# Reading a minibinder interface, one variant at a time

The target is a pyridoxamine 5'-phosphate oxidase N-terminal domain-containing protein from the Parcubacteria group.

Target sequence: MNNKSKEEALDFLMSQKGGVISTVSNNQPHSAYVFYDADEDFSVYFGTVIESNKHSNIQENNKVAFVVQTVNPPKTIQIRGEAFEVKDTEVLKNALANYVDIAKDQIKNSAPVTKIDAHGNLILYKIKPNWIKWSDFSGSGEGLVGTILLGDSR

Starting binder sequence: SEQAELELKALKLKAKQIVEFQEGPGAFTEAEHERMLEIVSAPATVPPEEVIRQAEEFFAARRRRLQ

Here is the predicted structure of the unmutated complex.
């Protein structure tokens, strides 16, 4: 494992504001764009509501994938992990404050019409990563590709 | 503490506004979008009780519109 590549991957993950989460139920994948916050352990925090497909899928099977990509510069981080509801009050308060901070800037210029008809109480999830692939093609044509394994990849 | 619980509730309501904008019932009108931005961007000097009141008024008004 290359410490420089890990630092670059973390800097990218922490600098971006949104990504695509993939969840599954009965062999049916579902993908959605979410705003997120990340910590120094590559953990990803995102919010959803209790009636969402994301919530029901994670309750059935908490294995998830998460991807963040930019085109210019061309960088991608792919994460596999397990999603857990954040229930500890102090952890939840801090994670929500960070999530709100990040997400509020992203919605300033969003169109007012983009909906899935989901309802219910807010749920905050933490994705605990167990596999990370980092790709950086921003140099002189040859990309940097690194795989970061965090514990059990299954 | 009671203050910590109010702060958490205010944060939950701010986050709920954002999540409802992305995936909640019905589209936000321009007025709803602008109001959401005002509430979620409230500076730390705004008491959590006031954030809660404003967010609850927002959800009540939106609920009436959507019926």
């Amino acid at each position: 494992m290359n410490n420089k590549s890990k630092e670059e991957a973390l800097d990218f993950l922490m600098s971006q504001k949104g990504g695509v989460i993939s969840t599954v139920s009965n062999n049916q994948p579902h993908s959605a764009y979410v705003f997120y916050d990340a910590d120094e352990d590559f953990s990803v925090y995102f919010g959803t509501v209790i009636e969402s497909n994301k919530h029901s899928n994670i309750q059935e099977n908490n294995k998830v994938a998460f991807v963040v990509q930019t085109v210019n510069p061309p960088k991608t981080i792919q994460i596999r992990g397990e999603a857990f509801e954040v229930k500890d009050t102090e952890v939840l308060k801090n994670a929500l404050a960070n999530y709100v901070d990040i997400a509020k800037d992203q919605i300033k210029n969003s169109a007012p019409v983009t909906k899935i008809d989901a309802h219910g109480n807010l749920i905050l999830y933490k994705i605990k990563p167990n596999w990370i692939k980092w790709s950086d093609f921003s140099g002189s044509g040859e990309g940097l590709v690194g795989t970061i394994l965090l514990g059990d990849s299954r | 503490s009671e203050q910590a619980e109010l702060e958490l509730k205010a944060l939950k309501l701010k986050a709920k506004q954002i999540v409802e904008f992305q995936e909640g019932p019905g589209a936000f009108t321009e007025a709803e979008h602008e109001r959401m931005l005002e509430i979620v961007s409230a500076p730390a000097t705004v008491p959590p009780e006031e954030v809660i009141r404003q967010a609850e008024e927002f959800f009540a008004a939106r609920r009436r519109r959507l019926q």

All structures and outcomes here come from computed predictions, and none has been measured.

## The binder's helices against the target

What does Ala15Gly + Glu20Arg + Gly24Gln + Leu37Glu do to the starting binder?

It is predicted to be very harmful, so the starting design remains the current lead. In that design, Ala15 in helix 1 rests on target Tyr99 and Leu122, the Glu20 backbone hydrogen-bonds to target Lys115, and Gly24 in the following loop brushes the target. Leu37 in helix 2 lies against target Ile107 and Lys108. The variant has no reliable pose. Lost nonpolar contact at 15 and 37 may contribute, but no replacement can be singled out.

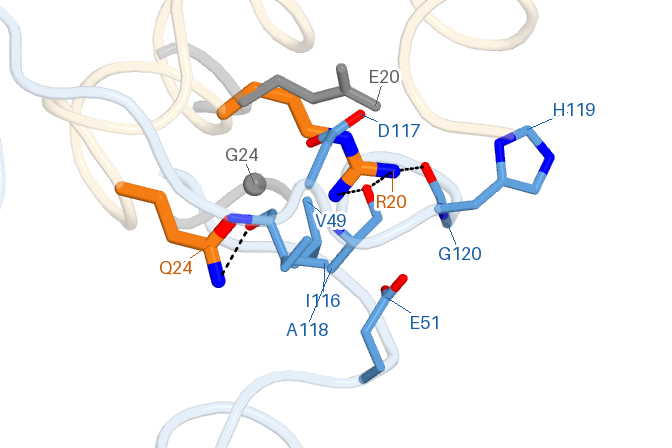
Glu20Arg and Gly24Gln near target Val49, Glu51 and Ile116 through Gly120, with old side chains gray, new ones orange and target residues blue. Only one of the repeated predictions is pictured each time, with dashes for its possible hydrogen bonds; some don't hold up in repeat predictions, and the text doesn't count them.

How does Leu11Pro + Lys16Phe + Glu30Gln + Leu37Phe fare?

This variant is expected to reduce affinity greatly. Leu11 in helix 1 normally meets Lys93, Leu96 and Ala97 on a target helix, while Lys16 only grazes the target and Glu30 makes no lasting contact. The new contacts are uncertain. Proline could distort helix 1, though the other replacements, including the bulkier ring at 37, may share the blame.

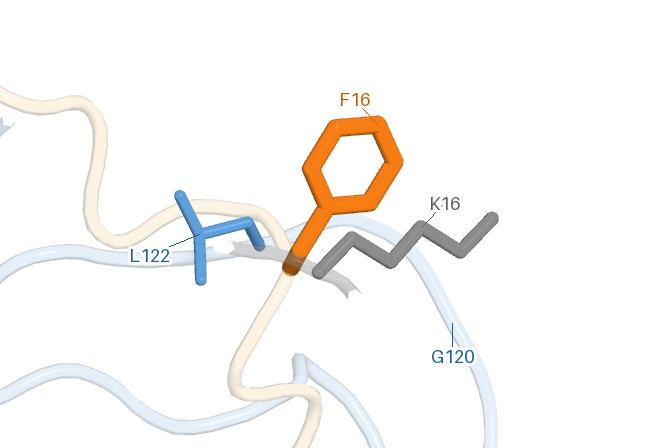
Lys16Phe, overlaid on the earlier pose, beside target Gly120 and Leu122.

What follows from Leu8Gly + Pro25Glu + Glu30Asp + Arg62Lys?

The combination is predicted to be damaging. Of these four positions, only Leu8 is firmly engaged, against target Leu92 and Lys93. The variant cannot be placed with confidence, but glycine at 8 is a reasonable suspect because it removes that side chain and tends to loosen helices.

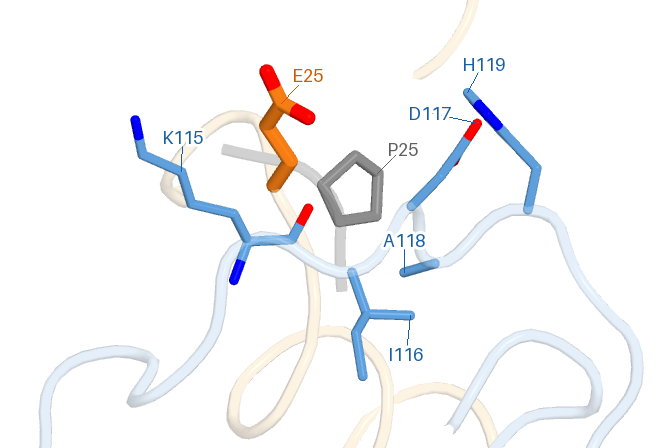
Pro25Glu beside target Lys115 through His119.

What happens with His33Lys alone?

It is predicted to be very harmful. His33 in helix 2 hydrogen-bonds to the backbone of target Ile107, and with lysine no dependable pose emerges. That bond may matter in this particular sequence context.

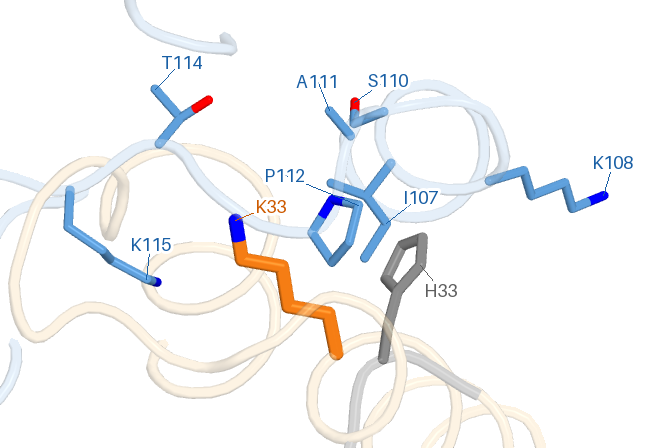
His33Lys, overlaid on the earlier pose, near target Ile107, Lys108 and Ser110.

How does Leu37Ile compare with the current lead?

It is predicted to be harmless, with essentially no change, and is not kept. Isoleucine meets target Ile107 and Lys108 as leucine does, and binder Val40 gains contact with target Lys104. Either branching pattern seems to suit this site.

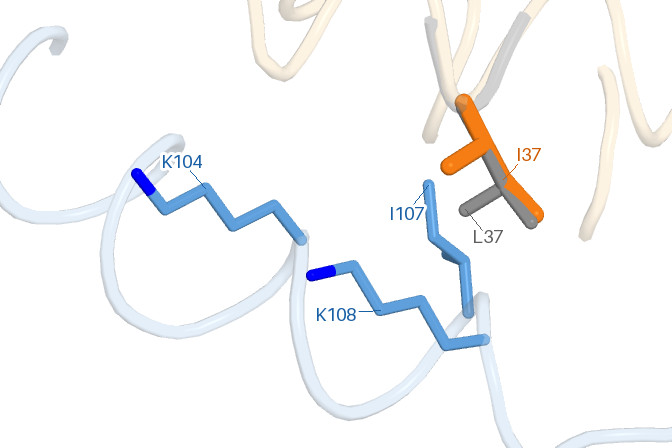
Leu37Ile with target Lys104, Ile107 and Lys108.

What is the effect of Lys16Ala?

It is expected to reduce affinity. Lys16 only skims target Gly120 and Leu122, and the alanine variant lacks a trustworthy pose, so the contacts do not explain the loss.

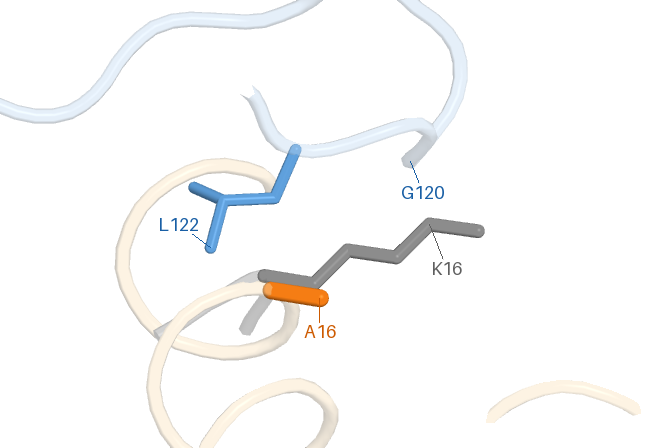
Lys16Ala next to target Gly120 and Leu122.

What does Ala4Asp do near the start of helix 1?

It is predicted to be helpful, and this variant becomes the current lead. Alanine hardly reaches target Lys93, whereas aspartate forms a salt bridge with it. The new negative charge also sits near target Glu90, but the attraction apparently outweighs that repulsion.

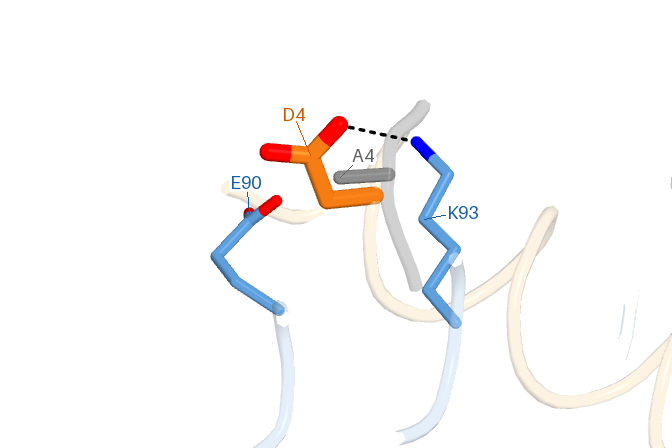
Ala4Asp with target Glu90 and Lys93.

## The end of helix 1, the loop and their neighbors

How does Phe21Tyr + Ala27Pro + His33Lys + Met36Ala fare?

It is predicted to be advantageous, and all four replacements join Asp4 in the current lead. Phe21 lies against target Ile107, Ser110, Ala111 and Pro112. Tyr21 contacts target Gln106, Ile107 and Pro112 and hydrogen-bonds to the target backbone at Ile107 and Ser110. Lys33 leans on target Ile107 without histidine's hydrogen bond, Ala36 gives up most of methionine's contact with that residue, and Pro27 has no stable partner.

Elsewhere, binder Lys12 reaches target Leu122, Ile18 trades target Ile107 for Lys104, and Gln22 gains a backbone hydrogen bond with target Val113. No single replacement earns the credit. His33Lys, very harmful alone in the earlier prediction, is accommodated here, so its effect appears to depend on context.

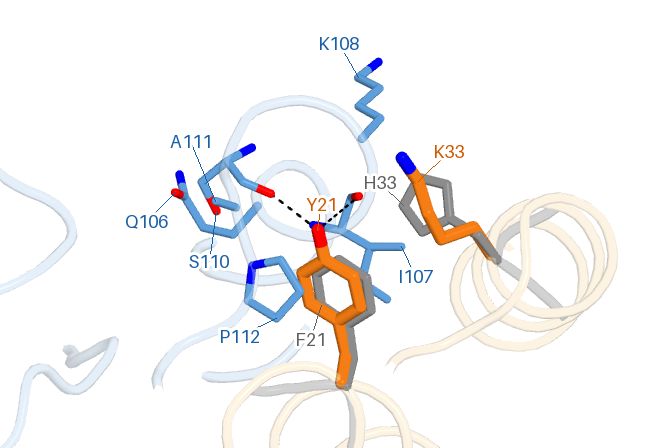
Phe21Tyr and His33Lys near target Gln106, Ile107, Lys108, Ser110 and Pro112.

What happens when Tyr21Phe restores the original ring?

It is predicted to be tolerated, with about the same result, and Tyr21 stays. Phenylalanine loses both hydrogen bonds but keeps contact with target Gln106, Ile107 and Pro112 and adds target Phe35. The hydroxyl is therefore unlikely to explain the previous gain by itself.

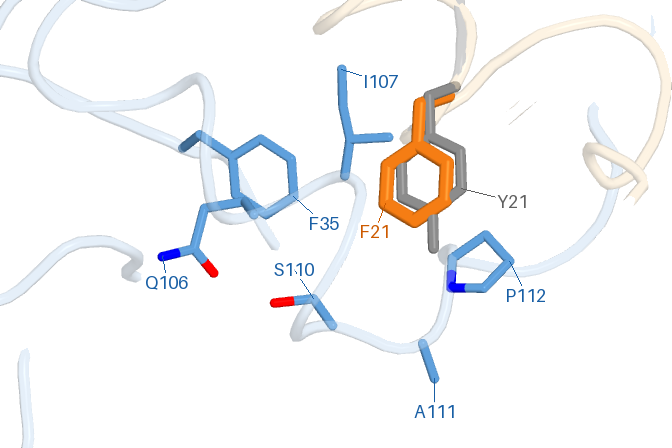
Tyr21Phe among target Phe35, Gln106, Ile107, Ser110 and Pro112.

What comes of Leu11Lys + Ile18Leu + Gln22Asn + Gly24Pro?

The set is predicted to be severely damaging. In the current lead, Ile18 nestles among target Phe35, Tyr99, Val100, Ala103 and Lys104, while Gln22 touches target Phe35 and hydrogen-bonds to the target backbone at Tyr33 and Val113. No convincing pose is found for the variant. A charge in place of Leu11, altered shape at 18, shorter reach at 22 or a stiffer loop could each contribute.

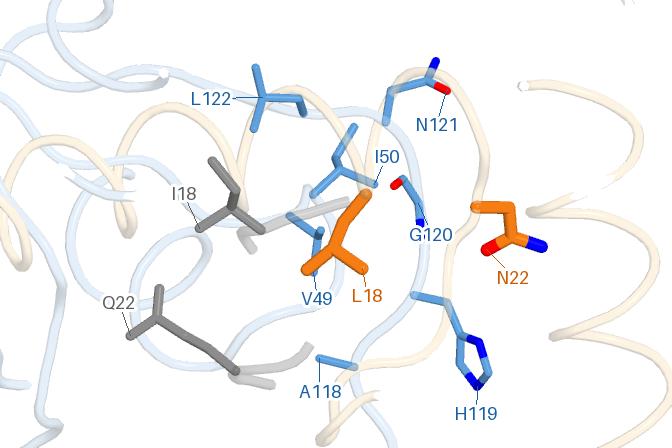
Gln22Asn and Ile18Leu, overlaid on the earlier pose, with target Val49, Ile50 and Ala118 through Leu122.

How does Tyr21Ser + Glu23Trp + Gly24Trp + Leu37Trp compare?

It is expected to reduce affinity sharply. Glu23 in the loop hydrogen-bonds to target Thr48 and the backbone of target Val49, and forms a salt bridge with target Lys54. The variant, whose placement is unresolved, loses that charge and the ring at 21 while adding three bulky side chains. Both lost contacts and crowding are plausible causes.

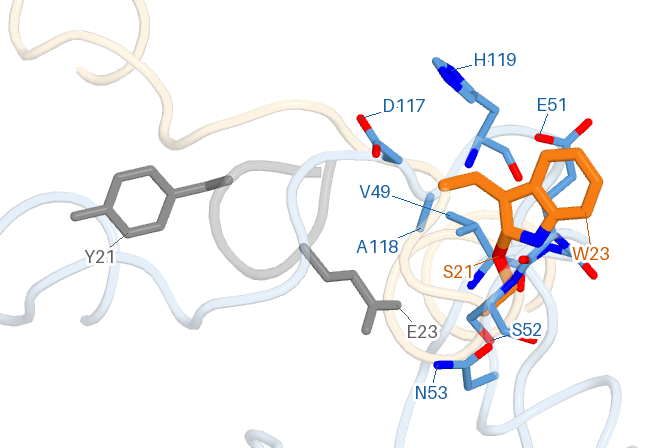
Glu23Trp and Tyr21Ser, overlaid on the earlier pose, with target Val49 through Asn53 and Asp117 through His119.

What does Gly24Phe do by itself?

It is predicted to be very harmful. Gly24 lightly touches target Lys115, Ile116 and Ala118, and phenylalanine leaves no reliable pose. The loop may need glycine's small size or its backbone freedom, so light contact need not mean spare room.

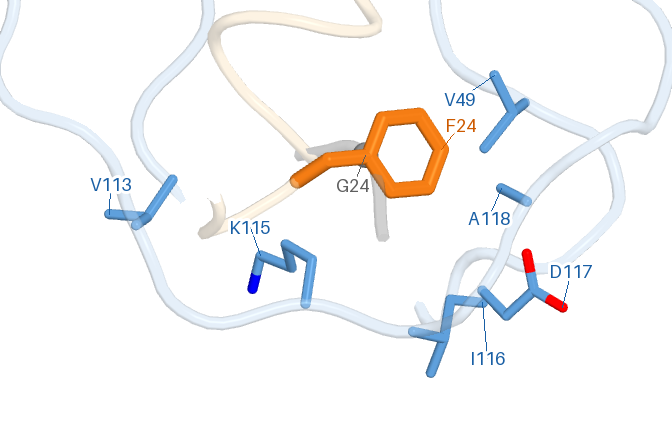
Gly24Phe near target Val49, Val113 and Lys115 through Ala118.

## Along the target's helical face and adjoining surfaces

What is the effect of Val40Leu in helix 2?

It is expected to enhance affinity and is carried into the current lead. Both residues lie against target Lys104. The longer leucine may cover the nonpolar stem of that lysine better, although the unchanged partner leaves the reason open.

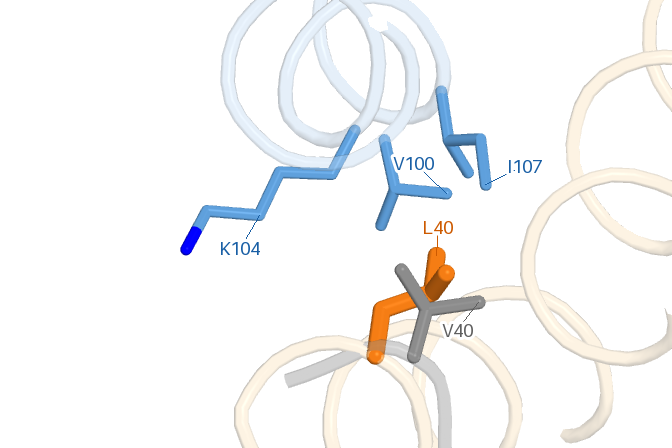
Val40Leu with target Val100, Lys104 and Ile107.

What follows from Lys14Ile + Ala15His + Tyr21Asn + Glu23Trp?

This variant is predicted to be highly damaging. In the current lead, Lys14 rests on target Val100 and Ala15 fits against target Tyr99 and Leu122. Histidine may be too large there, and the ring at 21 and the charge at 23 are again removed. Without a dependable pose or single replacements, these causes cannot be separated.

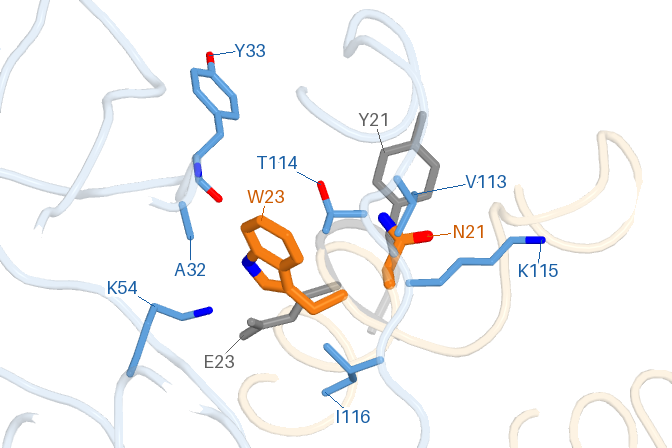
Glu23Trp and Tyr21Asn, overlaid on the earlier pose, with target Tyr33, Lys54 and Val113 through Ile116.

How does Leu11Asp + Lys16Asn + Gly24Lys + Gly26Glu fare?

It is predicted to be very harmful. Aspartate puts a charge where Leu11 meets target Leu96 and Ala97, and lysine replaces Gly24, which in the current lead shares a backbone hydrogen bond with target Ile116. Lys16 and Gly26 make only glancing contact. The new arrangement is uncertain, so the changes at 11 and 24 remain only suspects.

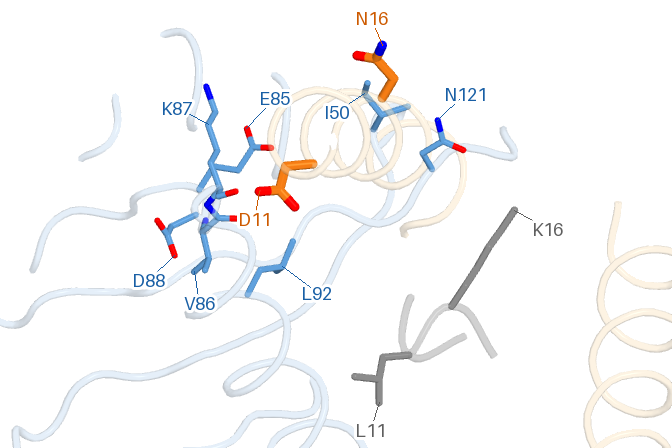
Leu11Asp and Lys16Asn, overlaid on the earlier pose, with target Ile50, Glu85 through Asp88, Leu92 and Asn121.

What happens with Ile18Ala?

It is expected to reduce affinity greatly. Isoleucine fills the space among target Phe35, Tyr99, Val100, Ala103 and Lys104, whereas alanine merely brushes that patch. Binder Tyr21 also loses its hydrogen bond to target Ile107. New contacts from Val19 to target Tyr99 and from Tyr21 to target Ala111 do not compensate, suggesting that Ile18 is a hydrophobic anchor.

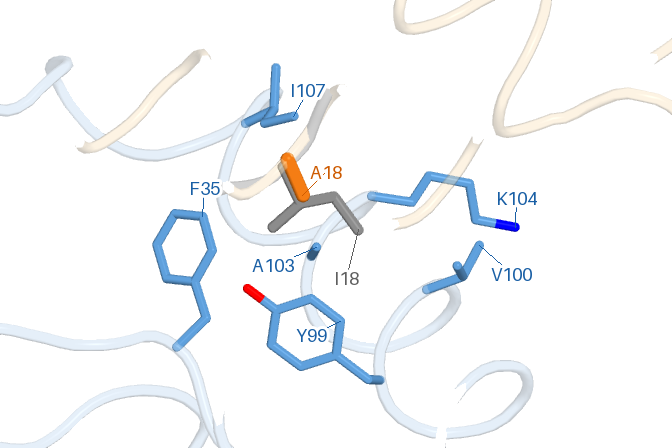
Ile18Ala among target Phe35, Tyr99, Val100, Ala103, Lys104 and Ile107.

What does Leu8Phe do?

It is predicted to be severely damaging. Phenylalanine keeps leucine's contacts with target Leu92 and Lys93 and adds target Thr89, while binder Leu11 and Val19 gain target Val100 and Tyr99, respectively. However, binder Asp4 and Glu7 both lose their salt bridges to target Lys93, and Ala15 leaves target Leu122. The larger ring may shift helix 1 at a cost that extra contact cannot repay.

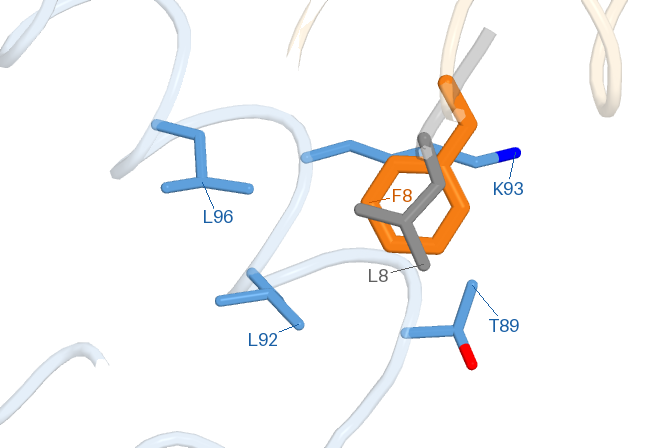
Leu8Phe with target Thr89, Leu92, Lys93 and Leu96.

## The whole interface

The best design carries Ala4Asp + Phe21Tyr + Ala27Pro + His33Lys + Met36Ala + Val40Leu. Its interface is confidently modelled, and it is predicted to be far better than the start.

Final binder sequence: SEQDELELKALKLKAKQIVEYQEGPGPFTEAEKERALEILSAPATVPPEEVIRQAEEFFAARRRRLQ

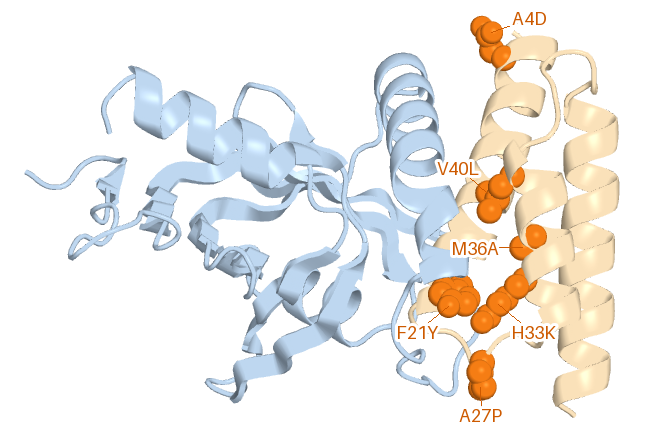
The final complex, with the target pale blue, the binder pale orange and side chains that differ from the start as orange spheres.

The predictions favor a closely fitted nonpolar face on binder helix 1: Leu8 and Leu11 against the target helix, a small Ala15 by target Tyr99 and Leu122, a full-sized Ile18 by target Phe35, and Val19 on the target strands. They also favor acidic residues facing target lysines, with Asp4 and Glu7 at target Lys93 and Glu23 at target Lys54, though only Asp4 is tested alone.

Binder position 21 accepts tyrosine or phenylalanine, while Gln22 and Gly24 hydrogen-bond to the target backbone. On helix 2, leucine or isoleucine suits 37, leucine is preferred to valine at 40, and lysine at 33 is accommodated only alongside other replacements.

The predictions disfavor shrinking Ile18, placing phenylalanine at 8 or 24, and trimming Lys16 to alanine. Less directly, the combined variants argue against proline or charge at 11, small polar residues at 21 and tryptophan at 23.